# Reading a nanobody interface on 3-oxoacyl-ACP reductase, swap by swap

The target is a portion of bacterial 3-oxoacyl-(acyl-carrier-protein) reductase, an enzyme of fatty acid synthesis.

Target sequence: MRARGWGRIVNISSVAARTAGVVGVHYNAAKAGLEGLTRGYAARLASAGITVNAIAPGPIDTDMAEPLRHTEAFKRIPVGRLGAPTEVAQAVLMVLANAFLTGQTIGVNGGVRLD

The site centres on a helical face running from target Pro85 to Ala97, flanked by a loop around Trp6 and another from Ile60 to Met64. The binder is a nanobody, which meets it with three variable loops (CDR1, CDR2 and CDR3) and part of its framework.

Starting binder: QVQLQESGGGSVQAGGSLTLSCAASGYTIRSLANGWFRQAPGKENEGVAAIFRDGGMATYADSVKGRFTISRDNAKDTVYLRMNSLKPEDTAIYYCASVAMDEKEGQFYVYWGQGTQVTVSS

Computed backbone of the complex, before any changes:
Amino acid sequence: MRARGWGRIVNISSVAARTAGVVGVHYNAAKAGLEGLTRGYAARLASAGITVNAIAPGPIDTDMAEPLRHTEAFKRIPVGRLGAPTEVAQAVLMVLANAFLTGQTIGVNGGVRLD
Amino acid sequence: QVQLQESGGGSVQAGGSLTLSCAASGYTIRSLANGWFRQAPGKENEGVAAIFRDGGMATYADSVKGRFTISRDNAKDTVYLRMNSLKPEDTAIYYCASVAMDEKEGQFYVYWGQGTQVTVSS
């Protein structure tokens, strides 16, 4: 991955990296591991001008999220709604634009997970 | 896999204009947002402009506001950056990025282009 100077890496994690979630333990492990890799690479690549961060989405409004709208879990989302896909995209672009932001996991989850 | 290809770079005198294009190919998933970034020699990558699918809303770095315009042609899967009133400090390699989502699994992806050089001489 020795790209010519564009050095912005964003990994897509999940709120399930730090909660039980509903997908399965392999998903929990994979996403938690990805956050660890984010820290490790960020530290090692910083001197090369490369940033490495993770975005951890929570409950996002997708075609596959329709059943979620009728659950008690939906009612417990602090902002009272699912996130829009573009709200996750906004966070991704913000992270890509900030050269001082590296090694971080940014949750975009409507308050489902407070860090 | 999605591939992004920038074009339209080149050399221009200060005060001139260029329009960059970022053509996407291989889209099998939903594009949500596009951004332009630039890196000048010896400097860090900085965000220039971004546009979002659902609102058509655009944002700009303060250093380019009023001079640059980002737009998107959804039929052609192409994003444009029209750059007016160019200054020597706009000299950089310009990269486009796309944030996309696989609607079936709700997975997000980030794609980058290869970059195109813009040189603005005094």

Every structure and binding outcome here is computed, and none is measured. Numbering is sequential along each chain and follows no antibody scheme. All swaps are in the binder, and each variant is compared with the reference, the best design so far.

## 1. V99I and M101Y

In CDR3, Val99 rests on target Ala89, Val92 and Leu93, and Met101 on target Thr62 and Pro85. How do V99I and M101Y affect complex formation?

Result: It is predicted to be essentially unaffected, so the starting design remains the reference. Ile99 keeps valine's partners, suggesting room for an extra carbon. Tyr101 loses target Pro85, while binder Glu103 gains a hydrogen bond to the backbone of target Asp63.

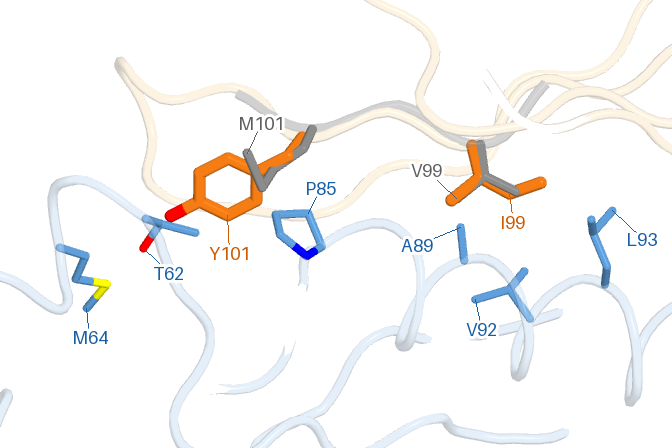
V99I and M101Y near target Thr62, Pro85, Ala89, Val92 and Leu93, with old side chains gray, new ones orange and target residues blue. These views use one predicted model apiece and draw its polar contacts as dashes; a bond that most other predictions lack is treated as absent in the text.

## 2. I29V, N34D and Q107E

In CDR1, Ile29 has no lasting target contact and Asn34 grazes target Leu93. In CDR3, Gln107 brushes target Lys31. Do I29V, N34D and Q107E make the binder stickier?

Result: No, it is predicted to be about equally sticky. Glu107 forms a salt bridge with target Lys31 and a hydrogen bond to Tyr27. The charges suit each other, but the other swaps, or the cost of shedding water, may offset any gain.

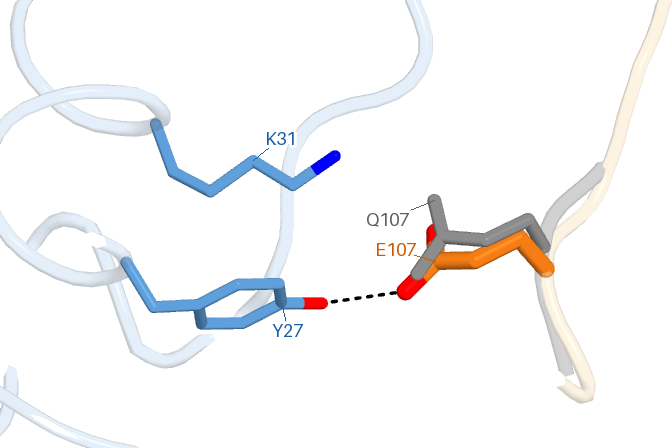
Q107E beside target Tyr27 and Lys31.

## 3. L32I, V99A and G106L

Leu32 in CDR1 lies against target Pro85 and Ala89, Val99 covers the helix, and Gly106 in CDR3 skims target Thr62. Do L32I, V99A and G106L improve complementarity?

Result: No, predicted binding worsens sharply. Ile32 keeps its partners and Leu106 meets target Thr62, but Ala99 only grazes target Ala89, and binder Phe108 loses target Pro57. Thinner helix coverage and a disturbed CDR3 could both contribute.

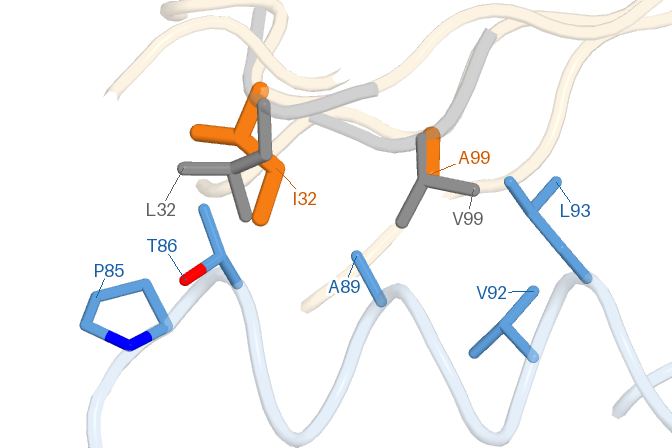
L32I and V99A with target Pro85, Thr86, Ala89, Val92 and Leu93.

## 4. A33F and K104N

Ala33 in CDR1 sits at the edge of contact with target Ala89 and Leu93, as Lys104 in CDR3 does with target Met64. What is the binding outcome of A33F and K104N?

Result: A large predicted reduction. Phe33 reaches target Leu93, but binder Leu32, Phe37 and Asp54 each give up an interaction. Asn104 remains peripheral, so the likelier cause is the bulky ring wedging the surfaces apart.

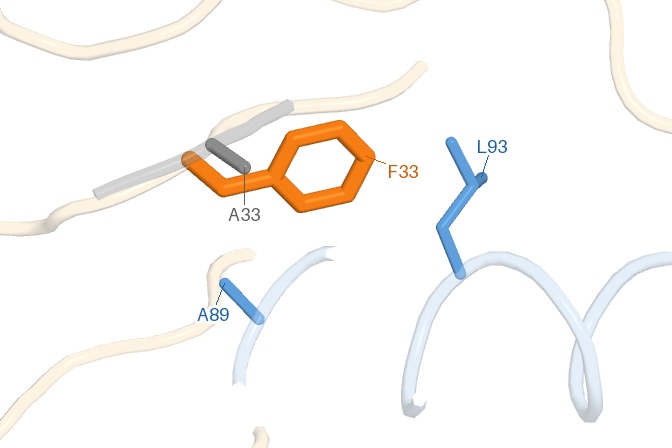
A33F beside target Ala89 and Leu93.

## 5. L32Q, D54K and K104R

Leu32 touches target Pro85 and Ala89, Asp54 in CDR2 hydrogen-bonds to target Thr86, and Lys104 brushes target Met64. Do L32Q, D54K and K104R hurt or help?

Result: Neither, by prediction. Gln32 lies against target Pro85 and Thr86, and Lys54 touches Thr86 without the hydrogen bond. These positions probably sit near enough to solvent to accept long polar side chains.

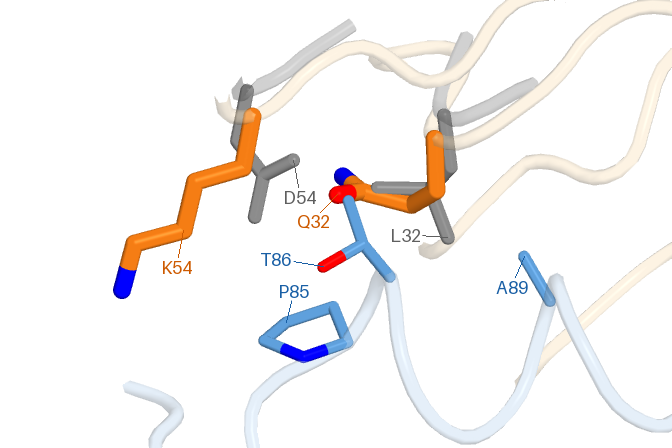
L32Q and D54K near target Pro85, Thr86 and Ala89.

## 6. G106Q and F108G

Gly106 skims target Thr62, while Phe108 in CDR3 nestles among target Ile12, Pro57, Pro85 and Val88. What do G106Q and F108G do to complex formation?

Result: It is predicted to be strongly disfavoured. Gln106 reaches target Met64, but Gly108 retains only a trace of contact with target Ile12, and binder Met101 loses its partners. Emptying a nonpolar pocket is probably costly, though replacing Gly106 may also matter.

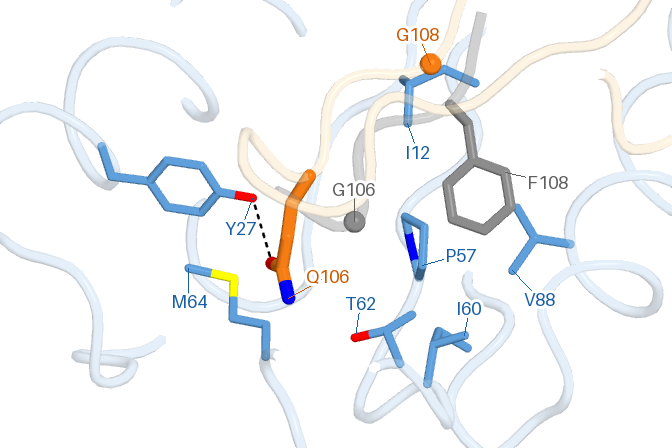
F108G and G106Q with target Ile12, Pro57, Thr62, Met64 and Val88.

## 7. L32K and F108N

Leu32 contacts target Pro85 and Ala89, and Phe108 occupies the pocket beside them. Is the binder stickier with L32K and F108N?

Result: No, it is predicted to be far less sticky, and no reliable bound arrangement emerges. With no contacts to read, chemistry is the only guide: small, polar asparagine should suit a greasy pocket poorly, and lysine's charge may add a penalty.

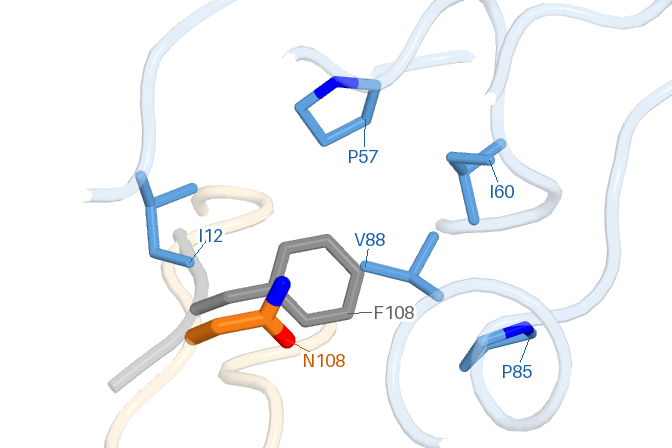
F108N with target Ile12, Pro57, Ile60, Pro85 and Val88.

## 8. A33P and V99P

Ala33 grazes target Ala89 and Leu93, and Val99 presses on both, along with Val92. Do A33P and V99P give a better fit?

Result: No, predicted binding is much worse, and the binder cannot be placed with confidence. Proline restricts the backbone and removes its hydrogen-bond donor, so either swap could distort a loop facing the helix.

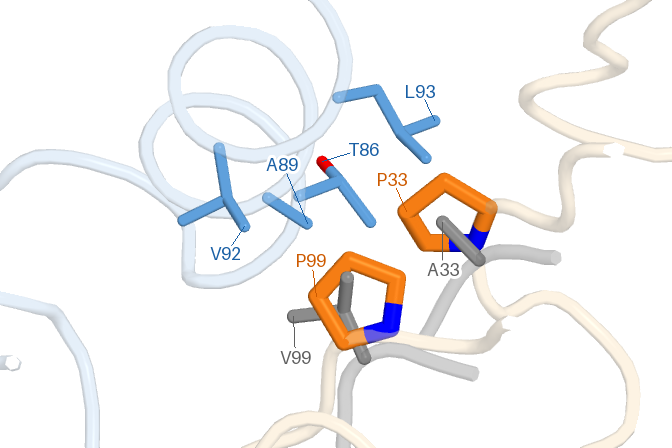
V99P and A33P with target Thr86, Ala89, Val92 and Leu93.

## 9. D54N and M101Y

Asp54 hydrogen-bonds to target Thr86, and Met101 touches target Thr62 and Pro85. How does binding respond to D54N and M101Y?

Result: No meaningful shift is predicted. Asn54 keeps the hydrogen bond, which apparently needs no charge. As in variant 1, Tyr101 loses target Pro85 while binder Glu103 bonds to target Asp63, perhaps an even trade.

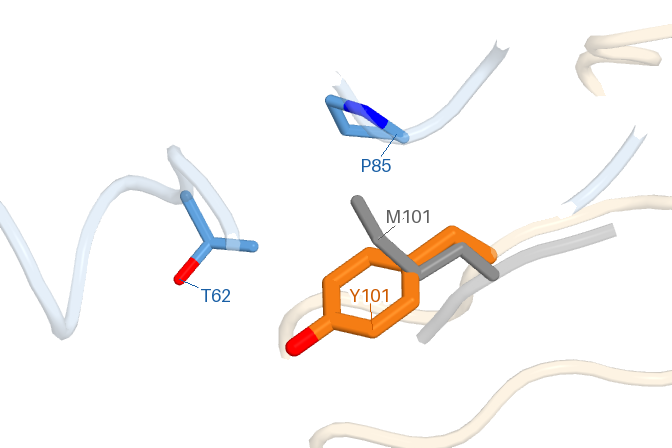
M101Y beside target Thr62 and Pro85.

## 10. A50L, F52M and F108N

In CDR2, Ala50 brushes target Leu93 and Phe52 lies on target Gln90 and Leu93. Phe108 fills its pocket. Do A50L, F52M and F108N help or hurt?

Result: They are predicted to hurt badly, leaving no dependable model of the complex. F108N is shared with variant 7 and is the natural suspect, though crowding at position 50 or losing the ring at 52 could contribute.

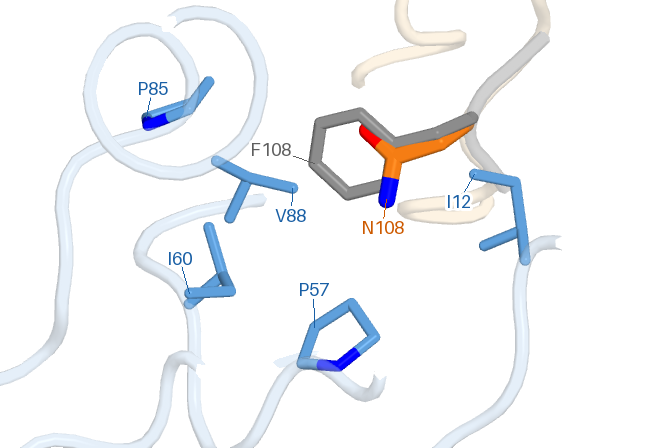
F108N amid target Ile12, Pro57, Ile60, Pro85 and Val88.

## 11. M101R and F108Y

Met101 touches target Thr62 and Pro85, and Phe108 touches target Ile12, Pro57, Pro85 and Val88. How does complex formation fare with M101R and F108Y?

Result: It is predicted to be disfavoured. Both new residues lose target Pro85, and Tyr108 also loses Pro57. The pocket may accommodate a hydroxyl poorly, although arginine's effect cannot be separated out.

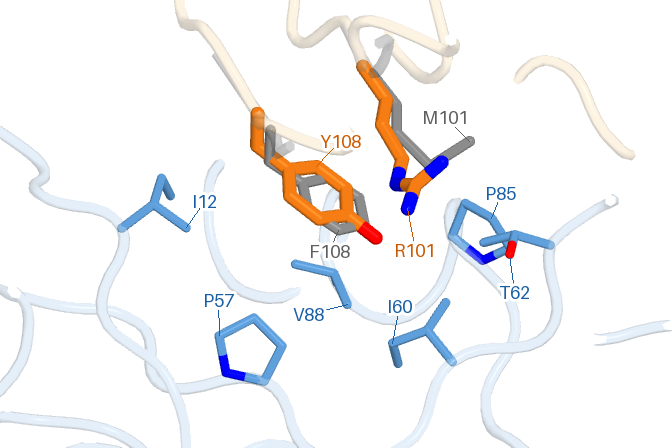
F108Y and M101R with target Ile12, Pro57, Thr62, Pro85 and Val88.

## 12. N34P, M101K and F108Y

Asn34 grazes target Leu93, while Met101 and Phe108 both meet target Pro85. Do N34P, M101K and F108Y add stickiness?

Result: No, the binder is predicted to be far less sticky, and its placement is uncertain. The CDR3 swaps resemble those of variant 11, so the steeper drop may come from proline straining the end of CDR1.

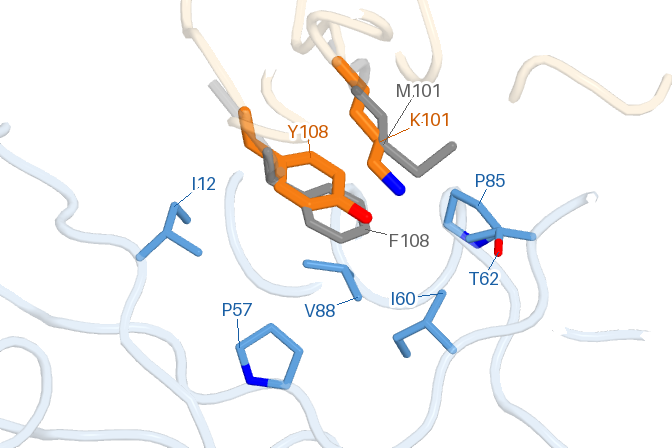
F108Y and M101K with target Ile12, Pro57, Thr62, Pro85 and Val88.

## 13. F52Y and M101V

Phe52 rests on target Gln90 and Leu93, and Met101 on target Thr62 and Pro85. Do F52Y and M101V improve complementarity?

Result: Yes, predicted binding improves, and this variant becomes the reference. Tyr52 keeps the ring's contacts, Val101 largely withdraws, and binder Asp54 loses its hydrogen bond. Binder Glu103 now touches target Thr62 and bonds backbone to backbone with Asp63, while binder Phe108 reaches target Ile60. The shorter valine may let CDR3 settle closer, but neither swap is tested alone.

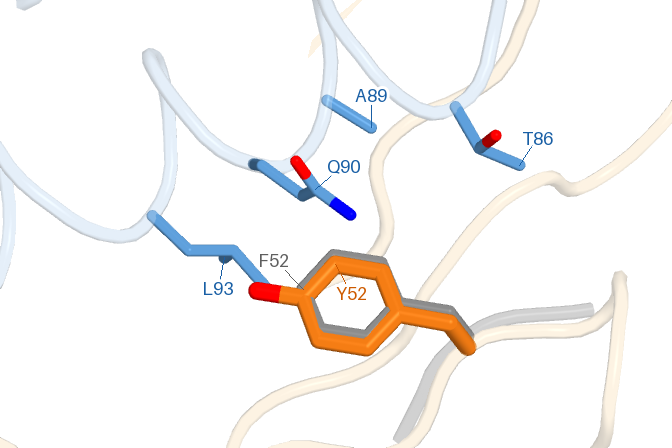
F52Y near target Thr86, Ala89, Gln90 and Leu93.

## 14. E105N and G106P

In CDR3, Glu105 brushes target Met64, and Gly106 skims target Thr62 and Met64. What is the binding outcome of E105N and G106P?

Result: A predicted reduction. Asn105 has no lasting contact. Pro106 presses on target Thr62 and Met64, yet binder Glu103 loses its backbone bond to target Asp63. The loop may need glycine's flexibility to hold its shape.

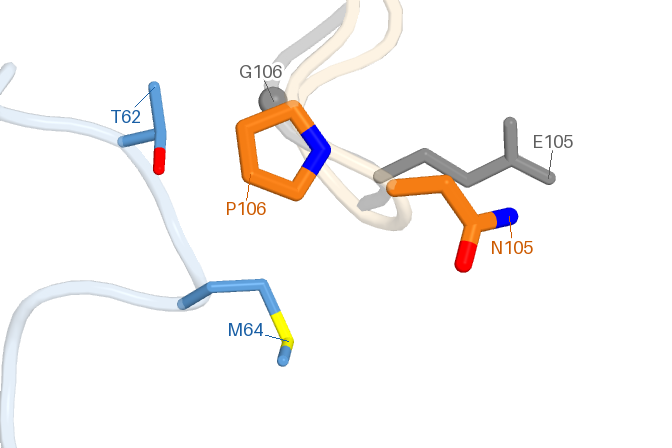
G106P and E105N beside target Thr62 and Met64.

## 15. A33E, K104N and V110I

Ala33 grazes target Ala89 and Leu93, Lys104 target Asp63 and Met64, and Val110 in CDR3 target Ala3, Val92 and Leu96. Do A33E, K104N and V110I hurt or help?

Result: They are predicted to hurt greatly. Ile110 meets target Val10 and Val92, but Glu33 pushes a charge against nonpolar target Ala89 and Leu93, and binder Phe108 loses target Ile60. Position 33 again looks responsible, though K104N also appears in variant 4.

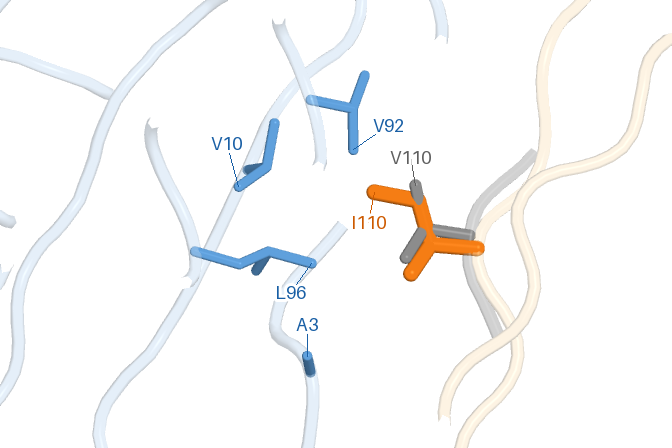
V110I with target Ala3, Val10, Val92 and Leu96.

## 16. R53S and Q107E

Arg53 in CDR2 makes no lasting target contact, and Gln107 brushes target Lys31. How do R53S and Q107E affect complex formation?

Result: It is predicted to be favoured, and this variant becomes the reference. Glu107 pairs with target Lys31 and both touches and hydrogen-bonds to Tyr27. Ser53 grazes target Thr86, and binder Asp54 regains its bond there. Since Q107E brings no net gain in variant 2, the benefit may depend on R53S or the surrounding sequence.

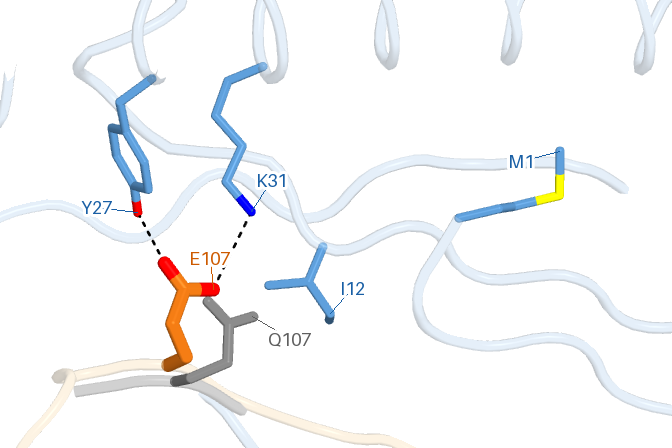
Q107E with target Met1, Ile12, Tyr27 and Lys31.

## 17. S31N, N34T and M57R

Binder Ser31 in CDR1 and Met57 in CDR2 have no lasting target contacts, and Asn34 grazes target Leu93. Do S31N, N34T and M57R make the binder stickier?

Result: Yes, it is predicted to be stickier, and this variant becomes the reference. Arg57 brushes target Gln90, and binder Trp112 gains target Arg8. These small contact changes do not explain the improvement.

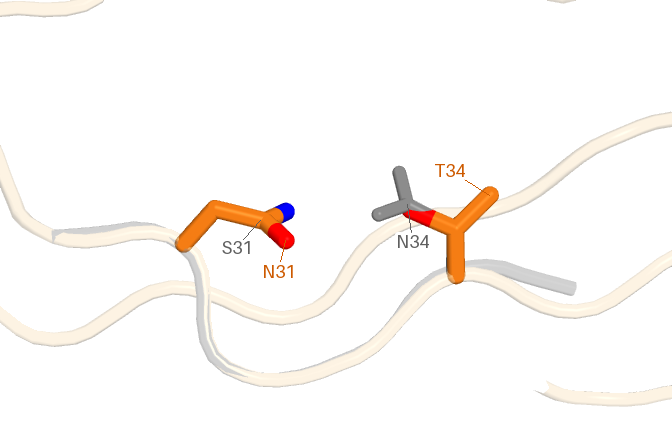
N34T and S31N, with no target residue close enough to be drawn.

## 18. L32P and G106L

Leu32 lies against target Pro85, Thr86 and Ala89, and Gly106 skims target Thr62 and Met64. Do L32P and G106L improve the fit?

Result: No, predicted binding worsens sharply. Pro32 keeps leucine's partners and Leu106 makes fuller contact, but the hydrogen bonds from binder Asp54 and Glu103 disappear. Both loops may be pushed out of shape.

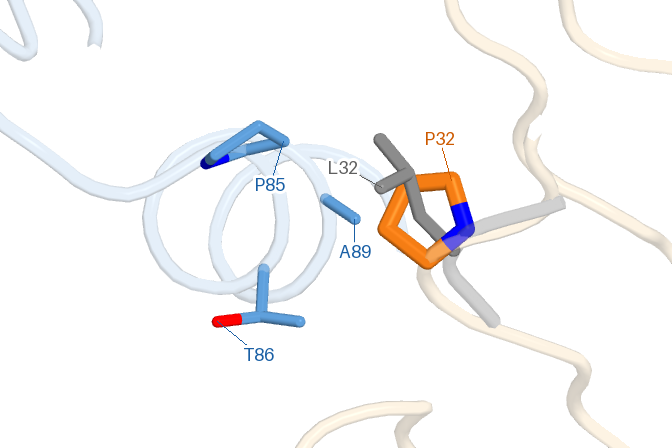
L32P beside target Pro85, Thr86 and Ala89.

## The resulting design

Variant 17 is the best overall, carrying S31N, N34T, F52Y, R53S, M57R, M101V and Q107E. Its predicted binding is far better than the starting design's, and its interface is modelled with confidence.

Final binder: QVQLQESGGGSVQAGGSLTLSCAASGYTIRNLATGWFRQAPGKENEGVAAIYSDGGRATYADSVKGRFTISRDNAKDTVYLRMNSLKPEDTAIYYCASVAVDEKEGEFYVYWGQGTQVTVSS

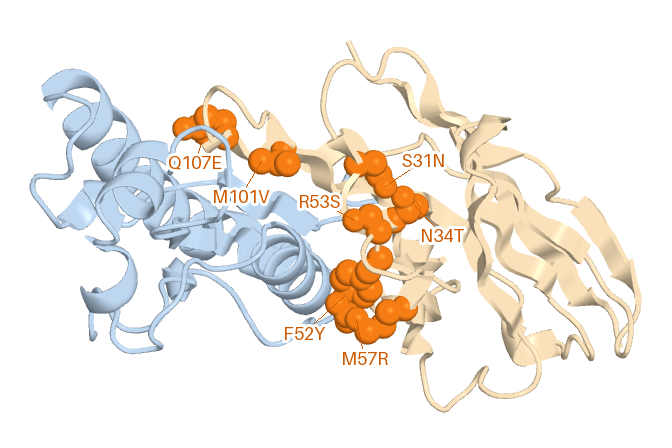
The whole final complex, with the target pale blue, the binder pale orange and side chains that differ from the start shown as orange spheres.

## What this target wants from a binder

The predictions favour a nonpolar core. Binder Phe108 fills the pocket of target Ile12, Pro57, Ile60, Pro85 and Val88, and every variant replacing it fares worse, even with tyrosine. The target helix takes valine or isoleucine at binder position 99, an aromatic ring at 52, and leucine or glutamine at 32. Framework Phe37, Tyr95 and Trp112, never swapped here, extend the contact across target Leu96 and Trp6.

At the rim, the favoured design pairs binder Glu107 with target Lys31 and Tyr27, and bonds the backbone of binder Glu103 to target Asp63. It has a compact valine at 101 and a hydrogen bond from Asp54 to target Thr86, though position 54 tolerates change.

The predictions argue against shrinking position 99, adding bulk or charge at Ala33, replacing Gly106, or putting proline into these loops. Because swaps come in groups, each warning is an inference. Together they suggest that an added contact is worth little if it displaces those already holding the interface.